# Mutating a minibinder against endoribonuclease YbeY

The target was endoribonuclease YbeY from Zetaproteobacteria: MSESRLDIIVDDELAEDFTPPENIAAAVQAACSVAGFQNEPMLCIRFAGDAEVRELNSQWRGLDCVTDVLSFPMQDDSDAIDPNQSLGDIALALPFVQQEAGRLGLPQADHILHLIVHATLHLLDYDHIDDEEAAQMQQLERQAMQQLGLHDPYPELSQ

The starting design was a 63-residue minibinder: PSASILQAQVRLLRVTLPRFDLPPATRAAFRELFARPTDESLERVRRSLSPEVREWIRRRIKV

Backbone model:
Amino acid sequence: MSESRLDIIVDDELAEDFTPPENIAAAVQAACSVAGFQNEPMLCIRFAGDAEVRELNSQWRGLDCVTDVLSFPMQDDSDAIDPNQSLGDIALALPFVQQEAGRLGLPQADHILHLIVHATLHLLDYDHIDDEEAAQMQQLERQAMQQLGLHDPYPELSQ
Amino acid sequence: PSASILQAQVRLLRVTLPRFDLPPATRAAFRELFARPTDESLERVRRSLSPEVREWIRRRIKV
Repeated sequence: MSESRLDIIVDDELAEDFTPPENIAAAVQAACSVAGFQNEPMLCIRFAGDAEVRELNSQWRGLDCVTDVLSFPMQDDSDAIDPNQSLGDIALALPFVQQEAGRLGLPQADHILHLIVHATLHLLDYDHIDDEEAAQMQQLERQAMQQLGLHDPYPELSQ
Repeated sequence: PSASILQAQVRLLRVTLPRFDLPPATRAAFRELFARPTDESLERVRRSLSPEVREWIRRRIKV
């Protein structure tokens, strides 16, 4: 059957003390399923240090701060994703994400999987620029997390 | 920076190139980057971008 097209990279300085969650492929597939993308996705996921993610954010977004995840979409056509081309790249600031999971009271693996769902939806051309787009994307994230048997990432929205 | 971070930026810029009618010097910087992707060739591309192109890239990278 179709071979995995995910490239999962842990930067050298992190690799000795960190193993990526086993369910990354499942998280990507859950995001694809809720988005209606029926093909085997190709994308790259990188676990990086905070300084590198901060530098990317500063250089390209003009914000000199770390963020938990950055998505770099490769597909420019919002109406048709080419399944024979990479969706793009995802970079996670691992130490920041680990600390964020602690603040949220979540297992680190579960928080990482949510961020991968979130970032994969960005690569599939979802966004949260306004309230309507944010509600749509958040609902898809909740559905994907439910498929994974994981937490509700937006519990304040379930009232 | 690791090869994956440089490559992510190269892939982003590859999407950018056909969207704009770029000046010849900027197009030359892109050609050099794609032929020899390094931090130096990337910086030459970055320095050559207009504010309009930079803003489009800024909006394309998502959090």

All structures and outcomes described here were computed, not measured.

## The site

The binder's first helix lay across target R46, L56, W60, M74 and D89. Its third and fourth helices also reached target W60, and its C-terminal tail ran along the target strand holding L70, S71 and F72, ending beside target H118, H122 and H128.

Each round made one mutation in the binder and compared the result with the parent, the best design up to that point.

## Round 1: R60M

Binder R60, in helix 4, rested on target P73 and hydrogen-bonded to the backbone of Q75. With methionine there, the design was about level with the parent by the score, so the parent stayed. M60 lost the hydrogen bond but touched target P73 and D76, suggesting that the bond was dispensable.

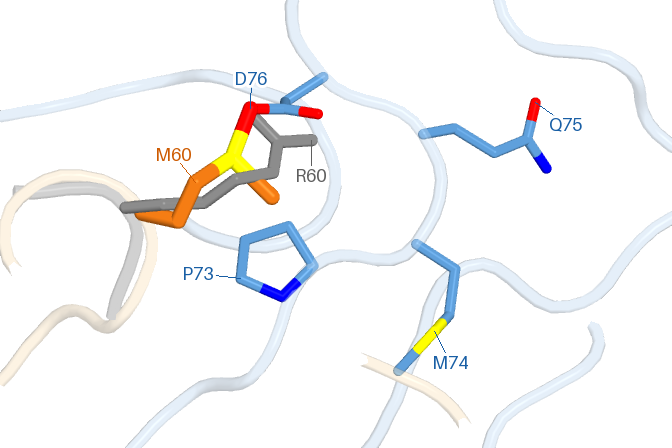
R60M is shown with the old side chain in gray, the new one in orange, and target P73, M74, Q75 and D76 in blue. The close-ups each come from a single predicted structure, whose polar contacts are dashed; only those that persist from model to model count as bonds in the text.

## Round 2: S2R

Arginine replaced S2, which grazed target R46 and E52 from the binder's N-terminal loop. The score hardly separated variant from parent, and the mutation was dropped. R2 formed a salt bridge with target E55, but a charge pair at a chain end may gain little against competing water.

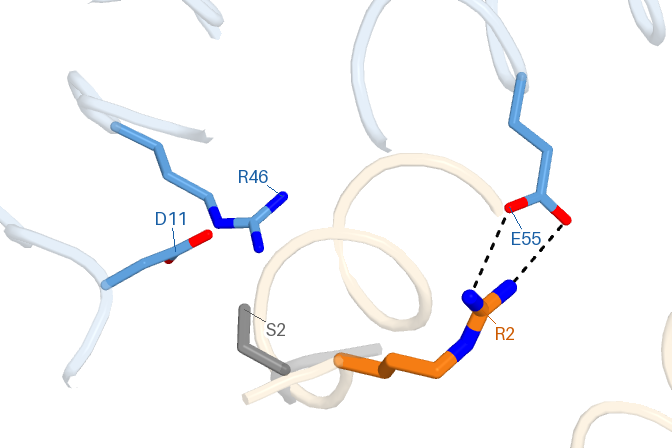
S2R is shown near target D11, R46 and E55.

## Round 3: Q9W

Binder Q9, in helix 1, lay against target L56 and W60 and hydrogen-bonded to the latter. Tryptophan in its place was far inferior by the score. No reliable bound arrangement emerged, so new contacts could not be read; the large ring probably did not fit where glutamine had.

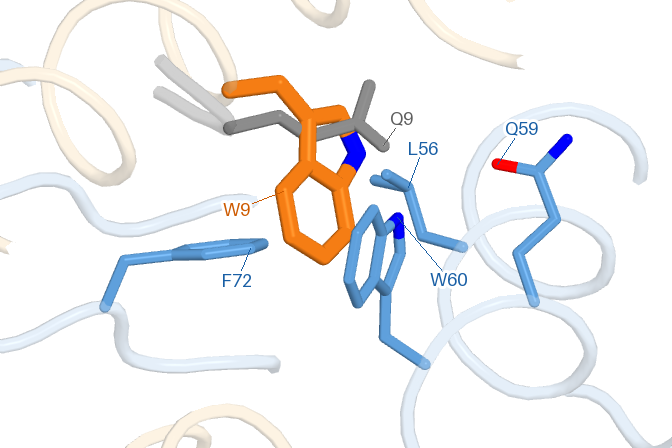
Q9W is shown with target L56, Q59, W60 and F72.

## Round 4: R58W

Binder R58, which leaned on target R61 from helix 4, became tryptophan. By the score, the variant was inferior. W58 touched target W60 and R61 and hydrogen-bonded to the R61 backbone, which does not explain the decline. Elsewhere, binder R11 came close to target R46, a possible source of repulsion.

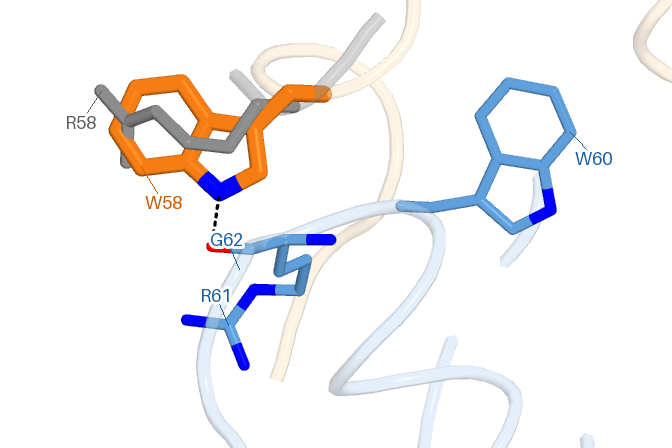
R58W is shown beside target W60, R61 and G62.

## Round 5: L42Y

In helix 3, binder L42 only brushed target W60. Changing it to tyrosine gave a design inferior to the parent by the score. Y42 hydrogen-bonded to target Q59 and W60, while binder Q9 lost its hold on W60 and bonded to Q59 instead. The new contacts may have displaced more useful ones.

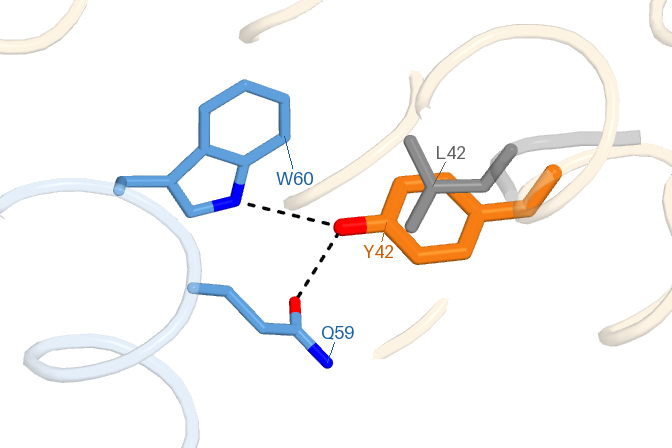
L42Y is shown with target Q59 and W60.

## Round 6: L12V

Binder L12, in helix 1 and just within reach of target F72, was shortened to valine. This was inferior by the score. V12 did sit against target F72, so the contacts offer no clear reason. Valine branches next to the backbone and generally suits helices less well, which may have contributed.

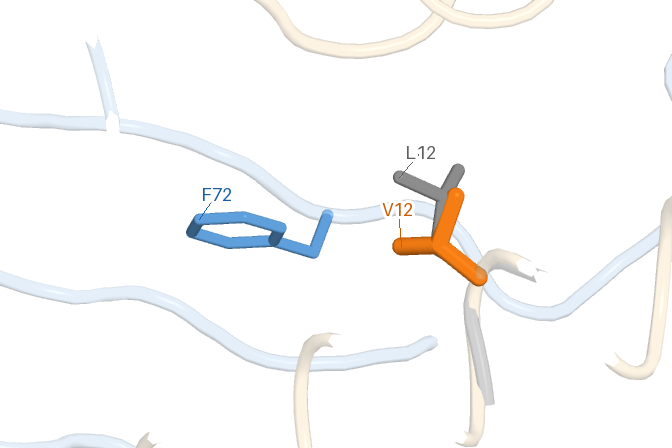
L12V is shown beside target F72.

## Round 7: I61S

In the binder's tail, I61 nestled among target W60, R61, L70 and F72. Serine there proved far inferior by the score. The complex could not be modelled with confidence, plausibly because a small polar side chain could not cover this largely nonpolar patch.

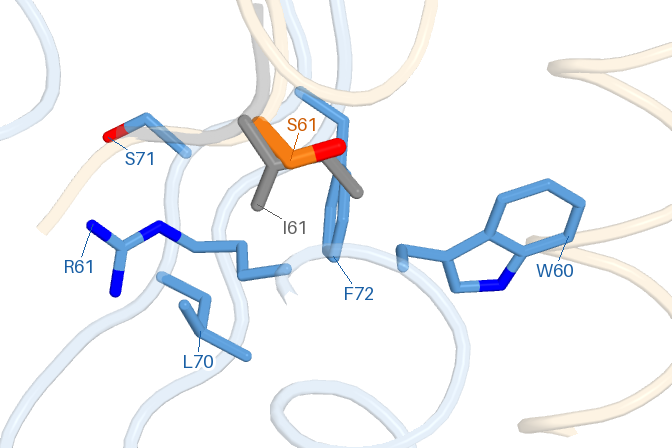
I61S is shown among target W60, R61, L70, S71 and F72.

## Round 8: R60N

Asparagine replaced binder R60, which contacted target P73 and the Q75 backbone. Variant and parent were comparable by the score, and arginine stayed. N60 only skimmed target S71 and P73, again implying that the long side chain contributed little.

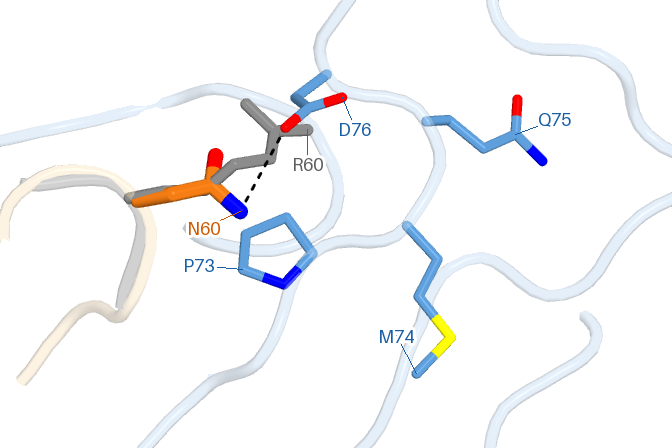
R60N is shown near target P73, M74, Q75 and D76.

## Round 9: L13V

Binder L13, in helix 1 against target W60, became valine. The score was essentially unchanged, and the parent was retained. V13 still touched target W60, and binder L12 now did too, perhaps making up for the shorter side chain.

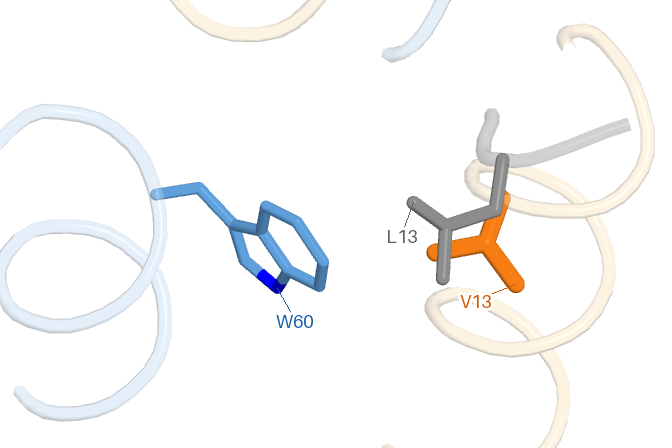
L13V is shown beside target W60.

## Round 10: I61G

Glycine removed the side chain that binder I61 set against target W60, R61, L70 and F72. By the score, the result was far inferior. The binder's placement became uncertain, probably reflecting both lost nonpolar contact and a floppier tail.

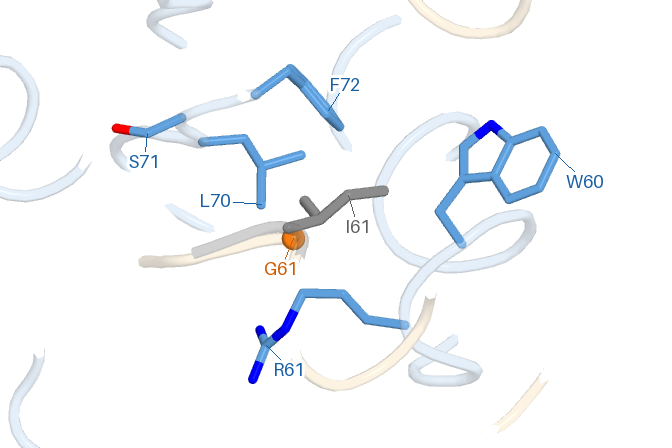
I61G is shown with target W60, R61, L70, S71 and F72.

## Round 11: R11K

From helix 1, binder R11 touched target M74 and formed a salt bridge with D89. Lysine roughly tied with it by the score and was not adopted. K11 kept both contacts, so either long, positive side chain appeared to serve.

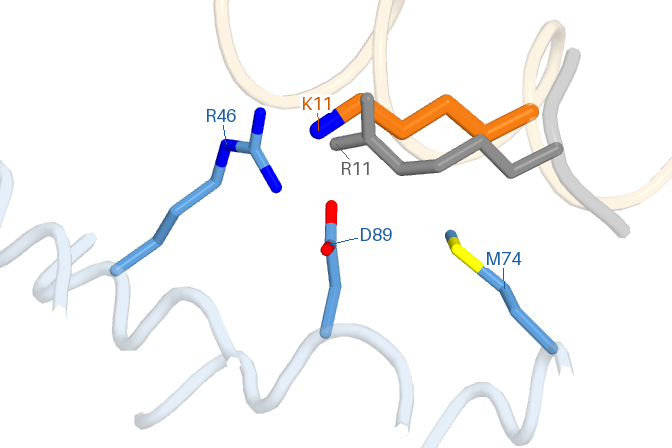
R11K is shown with target R46, M74 and D89.

## Round 12: R60S

Binder R60, the partner of target P73 and Q75, was cut back to serine. The design was on a par with the parent by the score and was set aside. S60 made only glancing contact with target S71 and P73, further evidence that this position was undemanding.

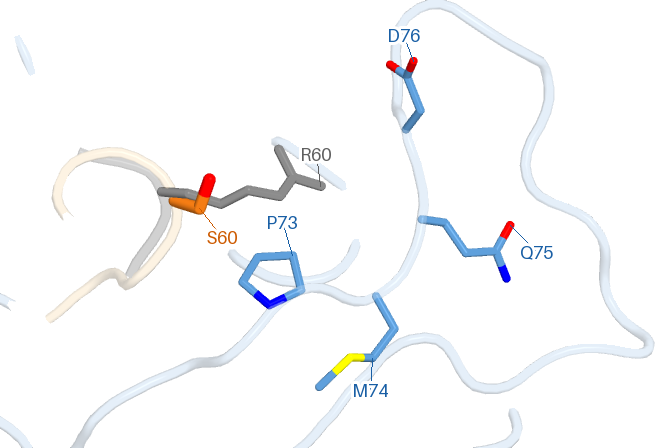
R60S is shown near target P73, M74, Q75 and D76.

## Round 13: I61T

Threonine took the place of binder I61 against target W60, R61, L70 and F72. It was inferior by the score, and no dependable model of the complex resulted. Its isoleucine-like branching may explain why it fell less than serine or glycine, while its hydroxyl probably suited the patch poorly.

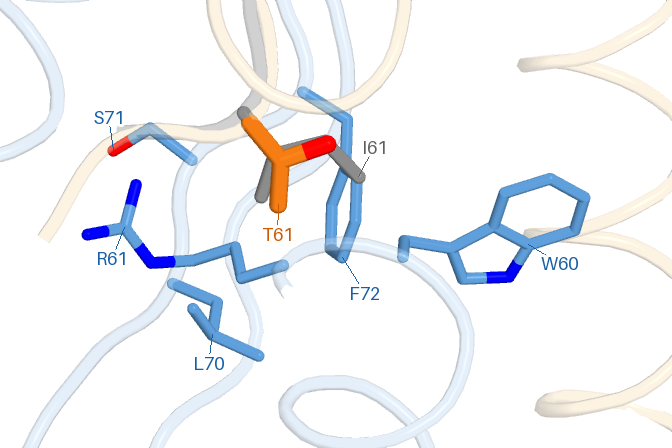
I61T is shown among target W60, R61, L70, S71 and F72.

## Round 14: V63A

The binder's terminal V63 touched target R61 and T67, while its backbone hydrogen-bonded to target H118, H122 and H128. The alanine variant was superior by the score and became the parent.

A63 gave up the side-chain contacts but kept the histidine bonds. New hydrogen bonds joined the backbones of binder I61 and K62 to target R61 and S71, respectively, and binder R60 gained a salt bridge with target D125. A smaller end residue may have let the tail settle more closely.

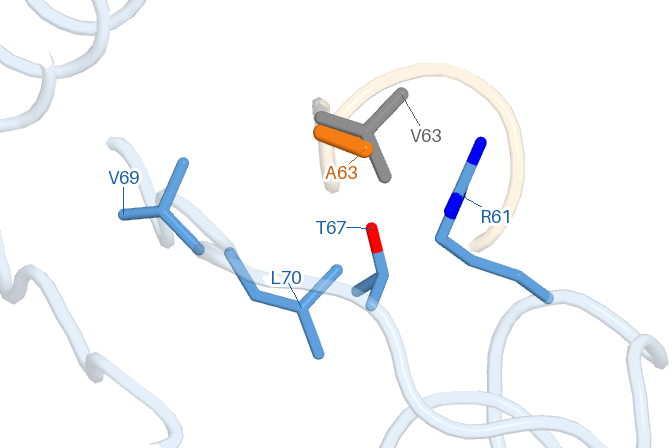
V63A is shown with target R61, T67, V69 and L70.

## Round 15: I61V

In the new parent, binder I61 still met target W60, R61, L70 and F72. Valine was about equal by the score, so isoleucine remained. V61 kept contact with target R61 and F72, along with the backbone bond to R61. Valine resembles threonine in shape, which points to nonpolar character as important, although the two were tested in different parents.

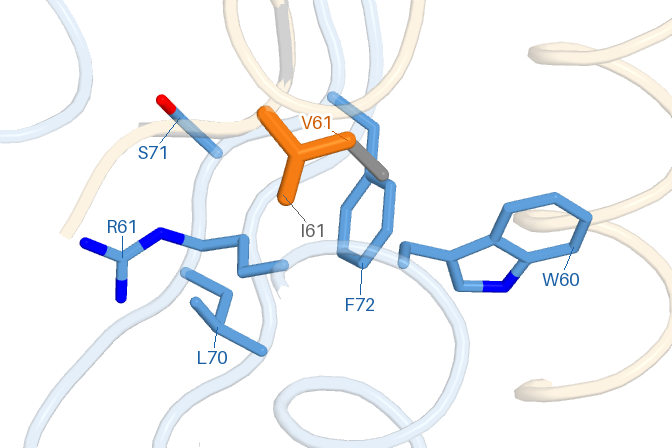
I61V is shown among target W60, R61, L70, S71 and F72.

## Round 16: A8L

Leucine replaced binder A8, a helix 1 residue that touched only target D89. Far superior by the score, this design became the parent, carrying both A8L and V63A.

L8 reached target L56 and F72 as well as D89, and binder L12 came to rest on target W60. The larger side chain probably filled a nonpolar space that alanine had left open. Binder R60 lost its contacts with target P73 and D125, apparently an affordable trade.

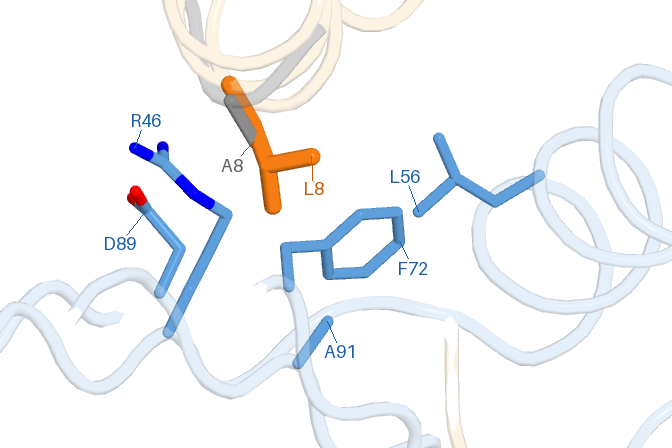
A8L is shown with target R46, L56, F72, D89 and A91.

## Round 17: I61Q

Binder I61, still seated on target W60, R61, L70 and F72, was changed to glutamine. The score rated the variant inferior. Q61 held on to target R61 and F72 but lost W60 and L70. As with serine and threonine, a polar group seemed a poor substitute for hydrocarbon.

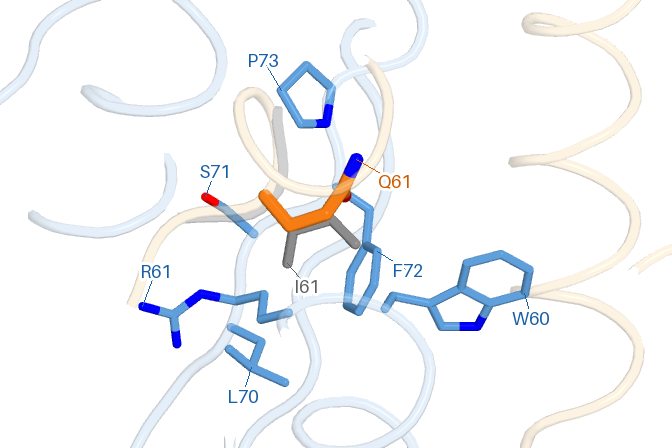
I61Q is shown with target W60, R61, L70, S71, F72 and P73.

## Round 18: L12F

Binder L12, now lying against target W60, became phenylalanine. The mutation was superior by the score and was carried forward.

F12 contacted target F72 and M74 instead, and binder R19 gained a hydrogen bond to the backbone of target Q75, though binder I61 lost touch with target L70. Together with the valine result in an earlier parent, this suggested that position 12 benefited from a large nonpolar side chain able to span target F72 and M74.

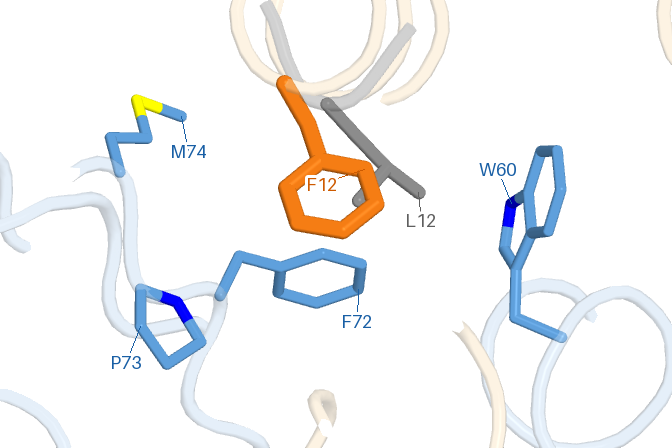
L12F is shown with target W60, F72, P73 and M74.

## Round 19: S4A

In helix 1, binder S4 hydrogen-bonded to target D11 and lay against target R46, bonding to it through the backbone. Alanine left the design about even with the parent by the score, and serine stayed. A4 still touched target R46 but lost both hydrogen bonds, which had presumably added little.

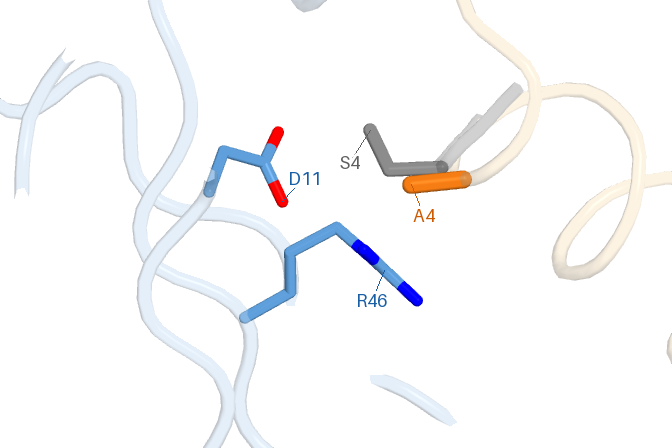
S4A is shown beside target D11 and R46.

## The design with A8L, L12F and V63A

The best design, far superior to the start by the score, had this sequence: PSASILQLQVRFLRVTLPRFDLPPATRAAFRELFARPTDESLERVRRSLSPEVREWIRRRIKA

Its interface was predicted with confidence.

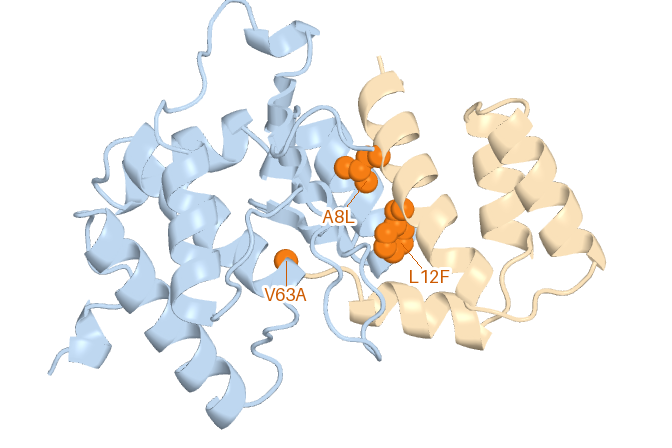
The whole final complex is shown with the target in pale blue, the binder in pale orange, and the side chains that differ from the start as orange spheres.

## What this target wants from a binder

The predictions favored nonpolar coverage of target L56, W60, F72 and M74. On the binder, that meant leucine at position 8, phenylalanine at 12, and isoleucine or valine at 61. Around this core, they preferred glutamine to tryptophan at 9 and accepted either arginine or lysine at 11, opposite target D89. At 63 they favored a small residue, with its backbone meeting the target's histidines.

Binder positions 2, 4, 13 and 60 tolerated the substitutions tried, and adding or removing a polar contact often made little predicted difference. The changes to avoid, by these predictions, were glycine or polar residues at binder position 61, valine at 12, tryptophan at 9 or 58, and tyrosine at 42.